The target is the Double-CXXCG motif protein from Cystobacterineae.

Target sequence: MKQTKRSLASYFRIDEDRNEGHTGHVDGSHRWKLPGIICPACKAIWSSGSKAYPSVDLTPVASLADFEQARPEPVDEYERLCELVRPLLPQGGMLEPGARFGPIMGKAQGRFGQLVSPVPWVLLIQRDALEKLQTEGLRGLKGCRTDLRFRQRASPELLELEILPVGRVHLDCLPPHHEPPCPRCGRHGIPRPRELLLDASTLPSHLDLFRLEDYSSVIVCTQLFVDTYERLGLDGVVFHPLPTQMP

Starting binder sequence: MKKERILILDHESENVYVRVFESEGKYTMDFKYIGSKSSMTMKLSPVQVEELLKANAKGKLDEFIIDEIS

A model of the two together, with the target as the first chain:
Amino acid sequence: MKQTKRSLASYFRIDEDRNEGHTGHVDGSHRWKLPGIICPACKAIWSSGSKAYPSVDLTPVASLADFEQARPEPVDEYERLCELVRPLLPQGGMLEPGARFGPIMGKAQGRFGQLVSPVPWVLLIQRDALEKLQTEGLRGLKGCRTDLRFRQRASPELLELEILPVGRVHLDCLPPHHEPPCPRCGRHGIPRPRELLLDASTLPSHLDLFRLEDYSSVIVCTQLFVDTYERLGLDGVVFHPLPTQMP
Amino acid sequence: MKKERILILDHESENVYVRVFESEGKYTMDFKYIGSKSSMTMKLSPVQVEELLKANAKGKLDEFIIDEIS
């Protein structure tokens, strides 16, 4: 018996709630980053900042200057830098060209919801909202400090959720006959599908919040997250169902 | 004598509003969802700007921003 239905989805993509009157503005970037790469095999020059690990403190690394400037590097140099970071990476973390580390630093102003998704790949949360969600037993909620200076007297404490990459899209939502990722640098080059379909066999059973490995701008939560969010009366985001399918 | 920021890219779709500025060799991106009053500004590398401009020239900027930009 083959099961190809999409009505069994228990997962949702998190997006900014555009209809609320929140005016929050963040002007900032993460403290450290891996460089982008120039790949000799596929010839691509690329980086991606969708994977971020705000909890990672690179100050023990002897060559910190190598993680401060966004720039392309040869793949061998990128790989050397990855090995310096890898011991500090949280369990389940994945490195990629342009990955970010440390707190978002910069300035903030305006009124923020309790959750904030100012770009697709970042999810910020006010401390009191995080504590409420954690008290309800949601898993995968790791709040990390930000170094944001508020330009107003009354300011919330905004944390960045560290969102681990787990899970992948199902091949059926990708173009047929697409090429595999570059064997040297890993770039797949396939834009995010308009209609996402998750590979159910790759999804975590132990997290209520995660991002996709292959399209890490997609932040995913469970039905339990949605129900808890709504019951607690939180604001700032909306949820869009994500269908799943077994391979 | 300070130079004003130079607008490199100004994009509006059904979903997002993106502007990229250059000043003294440094690049920033202003991002906002259409309909939202909240926004984010972030730094970009020269490589990221080149990729944005290539995606824009192909009419694929929304896909690129969602998937590839930091």
């Amino acid at each position: 018996m083959k099961q190809t239905k999409r009505s069994l989805a228990s997962y949702f993509r998190i997006d900014e709630d555009r209809n609320e009157g929140h005016t929050g503005h963040v002007d900032g970037s993460h403290r450290w980053k891996l460089p982008g790469i120039i790949c000799p095999a596929c010839k691509a020059i690329w980086s991606s900042g969708s994977k971020a690990y705000p909890s990672v403190d690179l100050t023990p690394v002897a060559s910190l200057a190598d993680f401060e400037q966004a720039r392309p590097e040869p793949v061998d140099e990128y790989e050397r830098l990855c090995e310096l970071v890898r011991p500090l990476l949280p369990q389940g973390g994945m490195l990629e060209p342009g990955a970010r580390f440390g707190p978002i630093m910069g300035k903030a102003q305006g009124r923020f919801g309790q959750l904030v998704s100012p770009v697709p790949w970042v999810l910020l949360i006010q401390r009191d909202a995080l504590e409420k969600l954690q008290t309800e037993g949601l898993r995968g909620l790791k709040g990390c400090r930000t170094d944001l200076r508020f330009r107003q007297r009354a300011s919330p404490e905004l944390l960045e959720l560290e969102i681990l990459p787990v899970g992948r899209v199902h091949l059926d939502c990708l173009p047929p006959h697409h090429e595999p990722p570059c064997p040297r640098c890993g770039r797949h080059g396939i834009p995010r599908p308009r209609e996402l379909l998750l590979d159910a066999s790759t999804l975590p059973s132990h997290l209520d919040l995660f991002r996709l490995e292959d399209y890490s701008s997609v932040i995913v939560c469970t039905q339990l997250f949605v129900d808890t969010y709504e019951r607690l009366g939180l604001d700032g985001v909306v949820f869009h169902p994500l269908p799943t399918q077994m391979p | 004598m300070k130079k004003e920021r130079i607008l490199i890219l100004d994009h509006e779709s059904e979903n997002v509003y993106v502007r990229v500025f250059e000043s003294e060799g440094k690049y920033t991106m202003d991002f906002k969802y259409i309909g939202s009053k909240s926004s984010m500004t972030m730094k970009l590398s020269p490589v990221q700007v080149e990729e944005l401009l290539k995606a824009n020239a192909k009419g694929k900027l929304d896909e690129f921003i969602i998937d590839e930009i930091s």

Every structure here is a computed model of target and binder, and every binding outcome is a prediction rather than a measurement.

## Trial 1: A loop and the end of helix 2

What does K37S+I66Q+D67Y+E68T do to the starting binder? K37 rests on target T23, I66 contacts target R192 and S217, and E68 grazes target S47 and S48. D67 lies against target P191, R192 and Y215, hydrogen bonding to the R192 backbone.

Result: Predicted affinity decreases sharply, so the starting design remains the running best. The variant has no reliable modelled placement, and no single swap can be blamed.

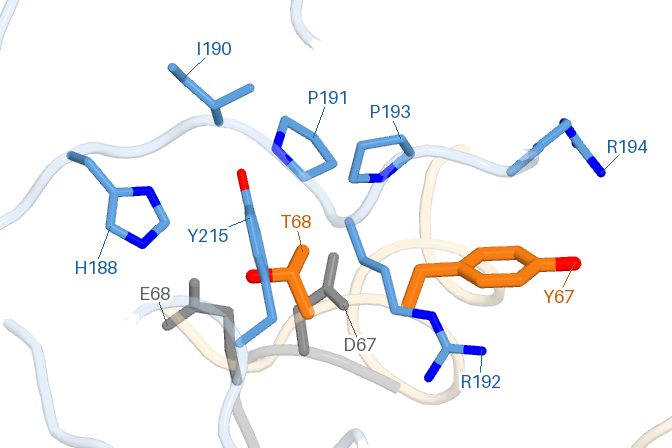
D67Y+E68T laid onto the earlier pose near target P191, R192 and Y215, with old side chains gray, new ones orange and target residues blue. In every panel, a dashed line is a polar contact in that particular model; a bond that most other predictions lack is treated as absent in the text.

## Trial 2: Three nonpolar positions

How does the binder fare with F31Y+I66L+I69F? F31, in strand 3, covers target P118, V119 and P120. I66 meets target R192 and S217, while I69 leans on target W121.

Result: The variant is expected to be a weaker binder. Y31 loses target P118 and L66 loses the hydrogen bond to target S217, although F69 adds a backbone bond to target S50. A hydroxyl at position 31 may suit that nonpolar patch poorly.

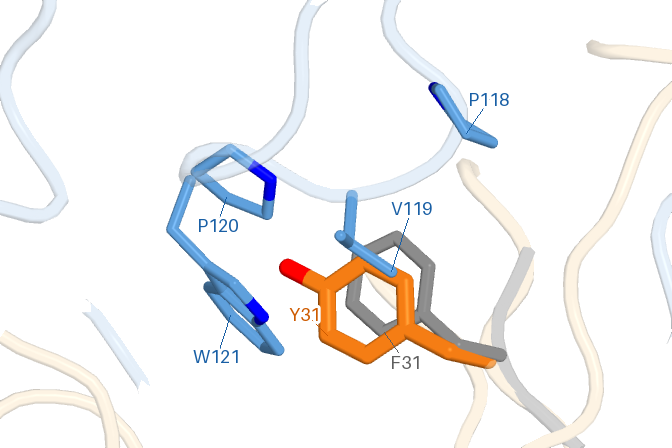
F31Y beside target P118, V119, P120 and W121.

## Trial 3: A hydroxyl on strand 3

What happens when Y33F removes a single hydroxyl? The binder's tyrosine sits against target E16, R18 and P120.

Result: The modelled interface deteriorates. F33 keeps those neighbours and also reaches target V119, so lost contacts do not explain the decline. Tyrosine's polar tip may be a better match for the charged E16 and R18.

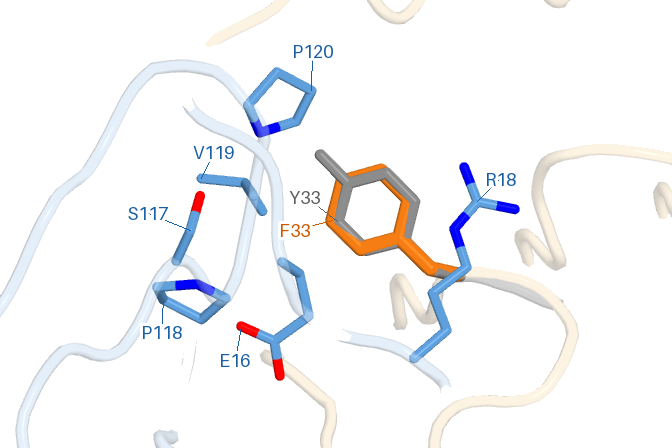
Y33F among target E16, R18, V119 and P120.

## Trial 4: Leading into strand 4

What follows from G35D+S36E+K37Q+M40T? In the binder's loop, G35 skims target R18, S36 rests against it, and K37 meets target T23. M40, in strand 4, nestles among target V26, P118 and V119.

Result: A large decrease in predicted affinity follows, with no dependable docking arrangement. Threonine may be too short and polar to replace methionine, and losing glycine could strain the loop, but these effects are not separated.

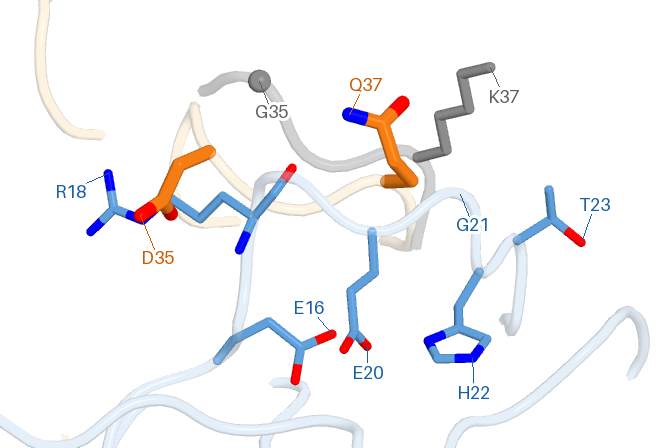
K37Q+G35D laid onto the earlier pose near target R18, H22 and T23.

## Trial 5: Side-chain size

How does F31A+M40L+I69W affect the complex? Binder F31 and M40 share the target surface at P118 and V119, and binder I69 touches target W121.

Result: This design is expected to be a much weaker binder, and its position on the target is uncertain. Replacing a ring with alanine plausibly leaves a hydrophobic gap, though the other swaps may contribute.

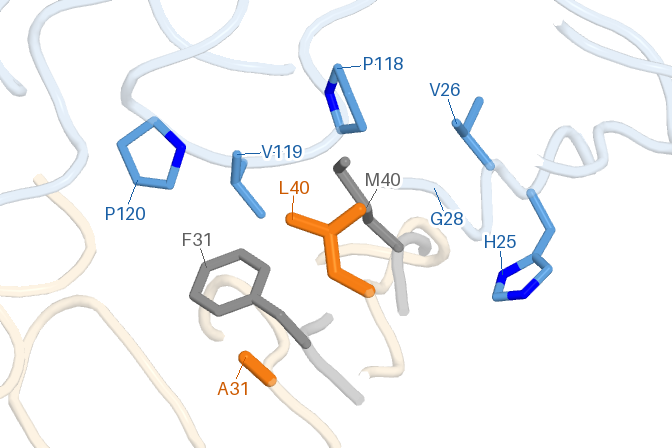
M40L+F31A with target V26, P118, V119 and P120.

## Trial 6: Small polar residues

What is the effect of S36D+T41I+S70W? Binder S36 contacts target R18. T41 pairs its backbone with target V26 and G28 and hydrogen bonds to target H25, while S70 lies by target G49 and bonds to target R100.

Result: The modelled interface deteriorates severely, leaving no trustworthy placement. Lost hydroxyls or added bulk could be responsible. The starting design is still the running best.

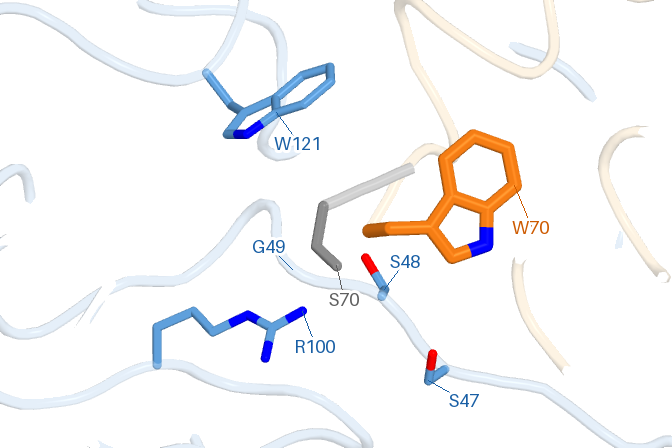
S70W laid onto the earlier pose near target G49, R100 and W121.

## Trial 7: An acid on helix 1

What does Q48D change? The binder's glutamine makes only glancing contact with target S47 and R100.

Result: Predicted affinity increases greatly, and Q48D enters the running best. D48 forms a salt bridge with target K33. Elsewhere, binder M29 reaches target W121, P46 meets target A70, and E51 pairs with target R187. A negative charge probably suits this basic neighbourhood and may help seat the whole helix.

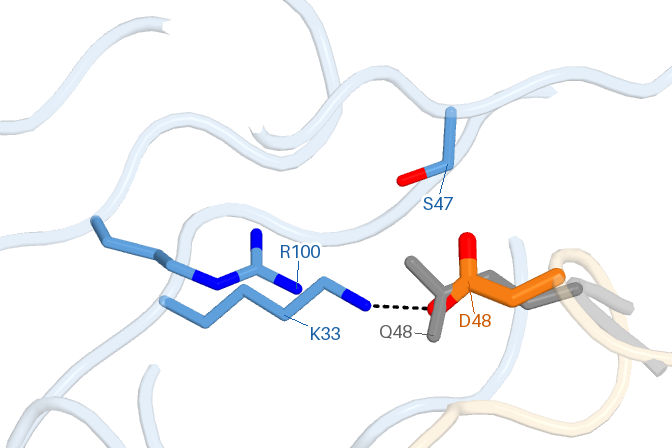
Q48D with target K33, S47 and R100.

## Trial 8: Glutamines and tyrosines

Where does K37Q+K43Q+I65Y+I66Y lead? Binder K37 touches target T23, and K43 bonds through its backbone to target S29. In helix 2, I65 brushes target W121 and I66 contacts target R192 and S217.

Result: Predicted affinity falls far below that of the running best. Q43 now hydrogen bonds to target K33, while binder D48 loses its salt bridge to that lysine. Y65 finds no steady partner, and Y66 loses the S217 bond. Competition for K33 and crowding by the rings are both possible causes.

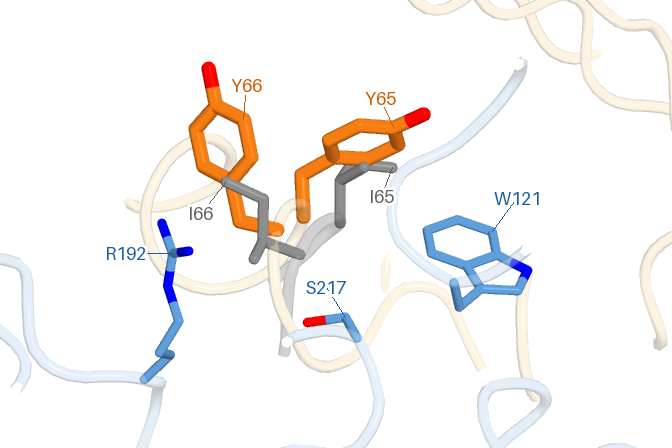
I66Y+I65Y near target W121, R192 and S217.

## Trial 9: Two loops and helix 1

What comes of N15H+I34T+E51Q? Binder N15 and I34 sit at the fringe of target R18, and E51 forms a salt bridge with target R187.

Result: The modelled interface improves, and all three swaps are carried forward. Q51 lies against target W46 and hydrogen bonds to the target S47 backbone, while binder D48 gains a salt bridge with target R100. H15 and T34 remain peripheral. The amide at position 51, able to donate and accept hydrogen bonds, may help, but it is not tested alone.

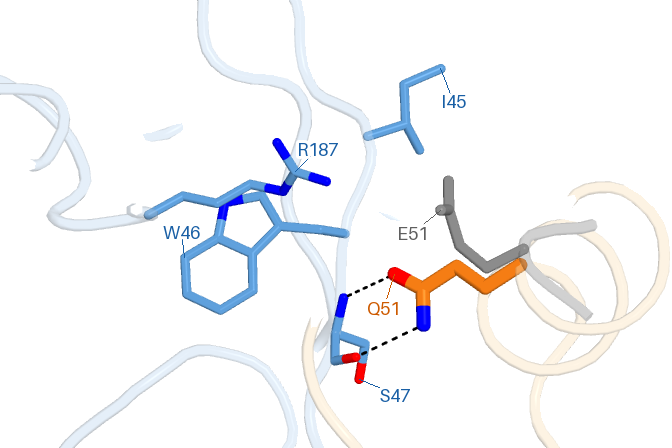
E51Q beside target I45, W46, S47 and R187.

## Trial 10: Helix 1 and the tail

Does E50W+I69F+S70N shift the prediction? Binder E50 just reaches target I45, I69 grazes target S48 and S50, and S70 has no lasting partner.

Result: Predicted affinity is about the same, and the running best stays. W50 settles on target I45, F69 meets target G49, and N70 makes a backbone hydrogen bond to target R187. Binder D48 loses its bridge to target R100. These changes may cancel, or each may matter little.

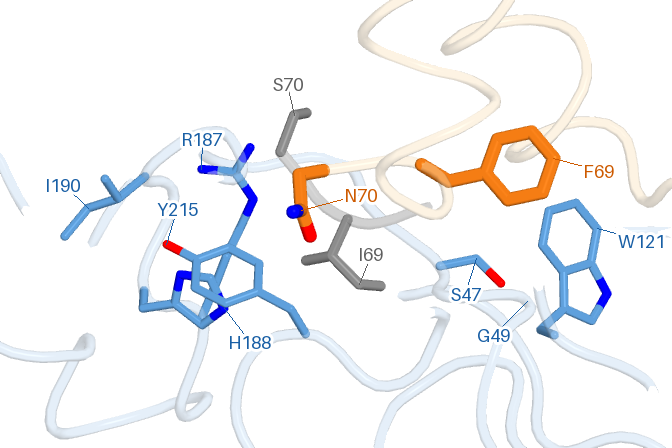
S70N+I69F near target G49, W121 and R187.

## Trial 11: Charges along helix 1

How does the binder respond to H15N+P46E+D48Q+E50K? P46 rests on target A70 and D48 pairs with target R100. H15 and E50 lightly touch target R18 and I45, respectively.

Result: It is expected to be a far weaker binder. Q48 has no salt bridge, and neither E46 nor K50 holds a target contact, though N15 gains a backbone bond to R18. The decline fits the reversal of Q48D, and losing proline near the start of the helix may add to it.

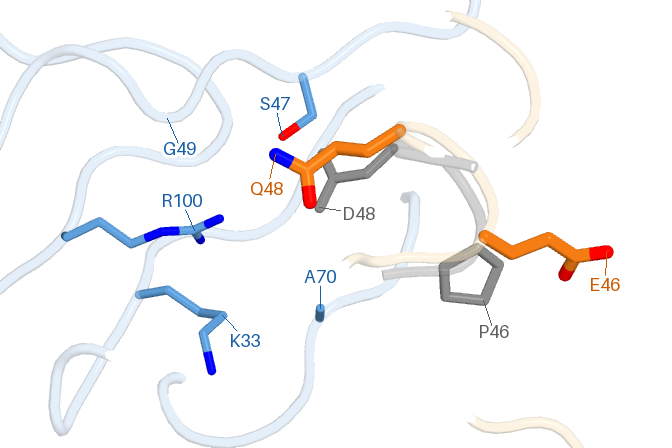
D48Q+P46E with target K33, S47, A70 and R100.

## Trial 12: A methyl in the loop

What does S38T do alone? Binder S38 hydrogen bonds to target E16 and lies against target T23 and G24.

Result: The modelled interface is about as good as before, and the swap is not kept. T38 preserves the hydrogen bond but now leans on target E16 and P118, apparently an even trade.

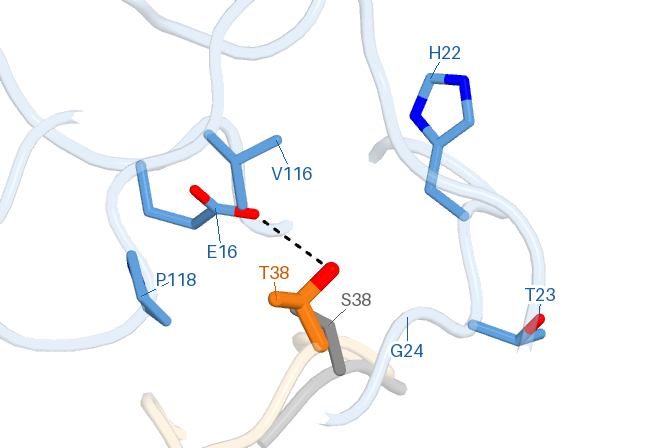
S38T among target E16, T23, G24 and P118.

## Trial 13: Strand 3 and the C-terminal end

What happens with F31Y+D67S+S70N? Binder F31 covers target P118, V119 and P120, D67 engages target P191 and R192, and S70 lacks a stable contact.

Result: Predicted affinity decreases. Y31 again loses P118, S67 loses the hydrogen bond to the R192 backbone, and binder M42 parts from target V119. F31Y is shared with Trial 2, which makes it a suspect, although neither trial isolates it.

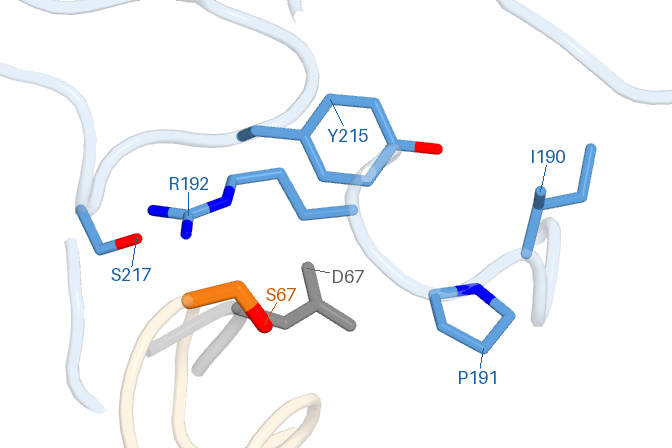
D67S near target P191, R192, Y215 and S217.

## Trial 14: Tryptophan on helix 1

What does E50W do without the tail swaps? The binder's glutamate only skims target I45.

Result: Predicted affinity holds roughly steady, and the running best is unchanged. W50 rests on I45 and binder I69 reaches target W121, while the bridge from binder D48 to target R100 disappears. A large ring here seems to offer no net benefit.

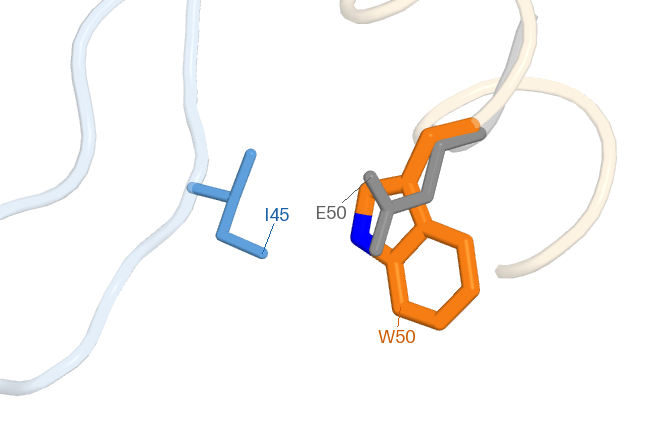
E50W beside target I45.

## Trial 15: A tyrosine and two leucines

How does M29Y+V47L+I69L compare with the running best? Binder V47 fits among target I45, W46, S47 and P72. M29 has marginal contact with target W121, as I69 does with target S48 and S50.

Result: The modelled interface deteriorates markedly. L47 loses S47, binder P46 leaves target A70, and D48 loses its bridge to target R100, although L69 gains a backbone bond with target G49. The longer side chain at position 47 may displace helix 1, but the other swaps cannot be excluded.

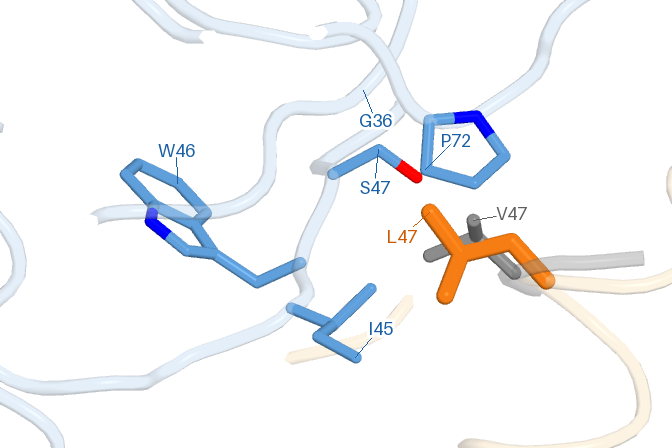
V47L among target I45, W46, S47 and P72.

## Trial 16: Across strands 3 and 4

What does F31L+S36H+S39R bring? Binder F31 sits on target P118, V119 and P120, and S36 on target R18. S39 pairs its backbone with target G24 and V26 and hydrogen bonds to target H25.

Result: Predicted affinity drops steeply, and no convincing bound arrangement emerges. A long, charged arginine could disrupt the strand pairing, while leucine may cover the nonpolar patch less well than a ring.

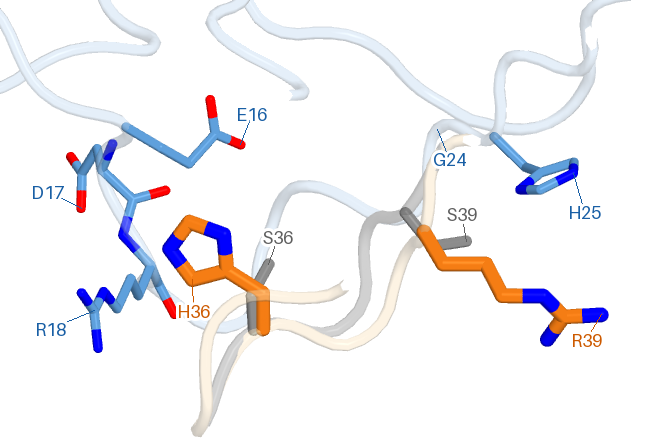
S36H+S39R laid onto the earlier pose near target R18, G24 and H25.

## Trial 17: The loop, helix 2 and the tail

What is the outcome of S38T+I66L+E68G+S70N? Binder S38 bonds to target E16, and I66 contacts target R192 and S217. E68 brushes target S48 and G49, while S70 has no steady partner.

Result: The variant is expected to be a stronger binder and becomes the running best. T38 keeps the E16 bond and reaches target P118, and the L66 backbone bonds to R192 and S217. G68 pairs with the G49 backbone, N70 meets S48, and binder I69 settles on target W121. Glycine's flexibility may let the tail lie closer, but the gain belongs to the swaps together.

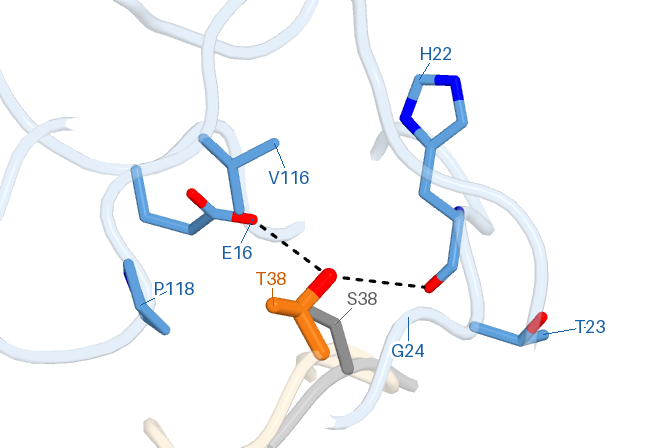
S38T with target E16, T23, G24 and P118.

## Trial 18: Serine on helix 2

What does D67S do by itself? Binder D67 lies against target R192, forming a salt bridge with its side chain and a hydrogen bond to its backbone.

Result: Predicted affinity is essentially unchanged, so D67 stays. S67 retains the bond to the backbone, and binder I65 gains contact with target W121. The salt bridge appears dispensable in this setting.

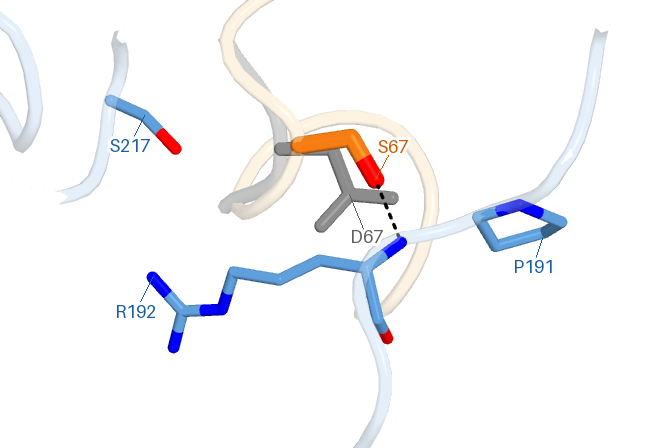
D67S beside target P191, R192 and S217.

## What the predictions favor

The best design overall comes from Trial 17 and carries N15H+I34T+S38T+Q48D+E51Q+I66L+E68G+S70N. Its interface is modelled with confidence, and its predicted affinity is far above that of the start.

Final binder sequence: MKKERILILDHESEHVYVRVFESEGKYTMDFKYTGSKTSMTMKLSPVDVEQLLKANAKGKLDEFILDGIN

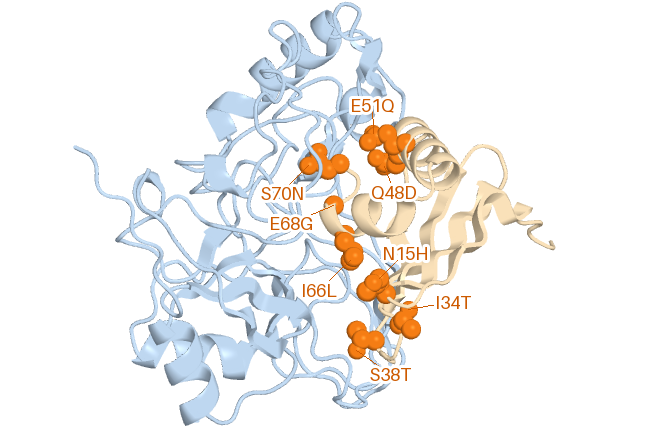
The whole final complex, with the target pale blue, the binder pale orange and side chains that differ from the start as orange spheres.

The predictions favor a binder strand that pairs with target G24, V26 and G28, with small hydroxyl-bearing residues at S39 and T41. Beside it, nonpolar binder F31, M40 and M42 cover the target stretch from P118 to W121. Binder position 33 prefers tyrosine to phenylalanine, and either serine or threonine at 38 can bond to target E16.

On helix 1, the clearest preference is aspartate at binder position 48, near target K33 and R100. P46, a compact V47 and the amide of Q51 accompany it, though their support comes from combined swaps. The same caution applies to L66 and G68, which hold target R192, S217 and G49 through backbone hydrogen bonds. Position 67 accepts aspartate or serine in the final design, and tryptophan at 50 brings no net gain.

The predictions disfavor combinations that replace binder F31 or M40, put larger side chains at 39, 41 or 47, remove the charge at 48, or add tyrosines at 65 to 67.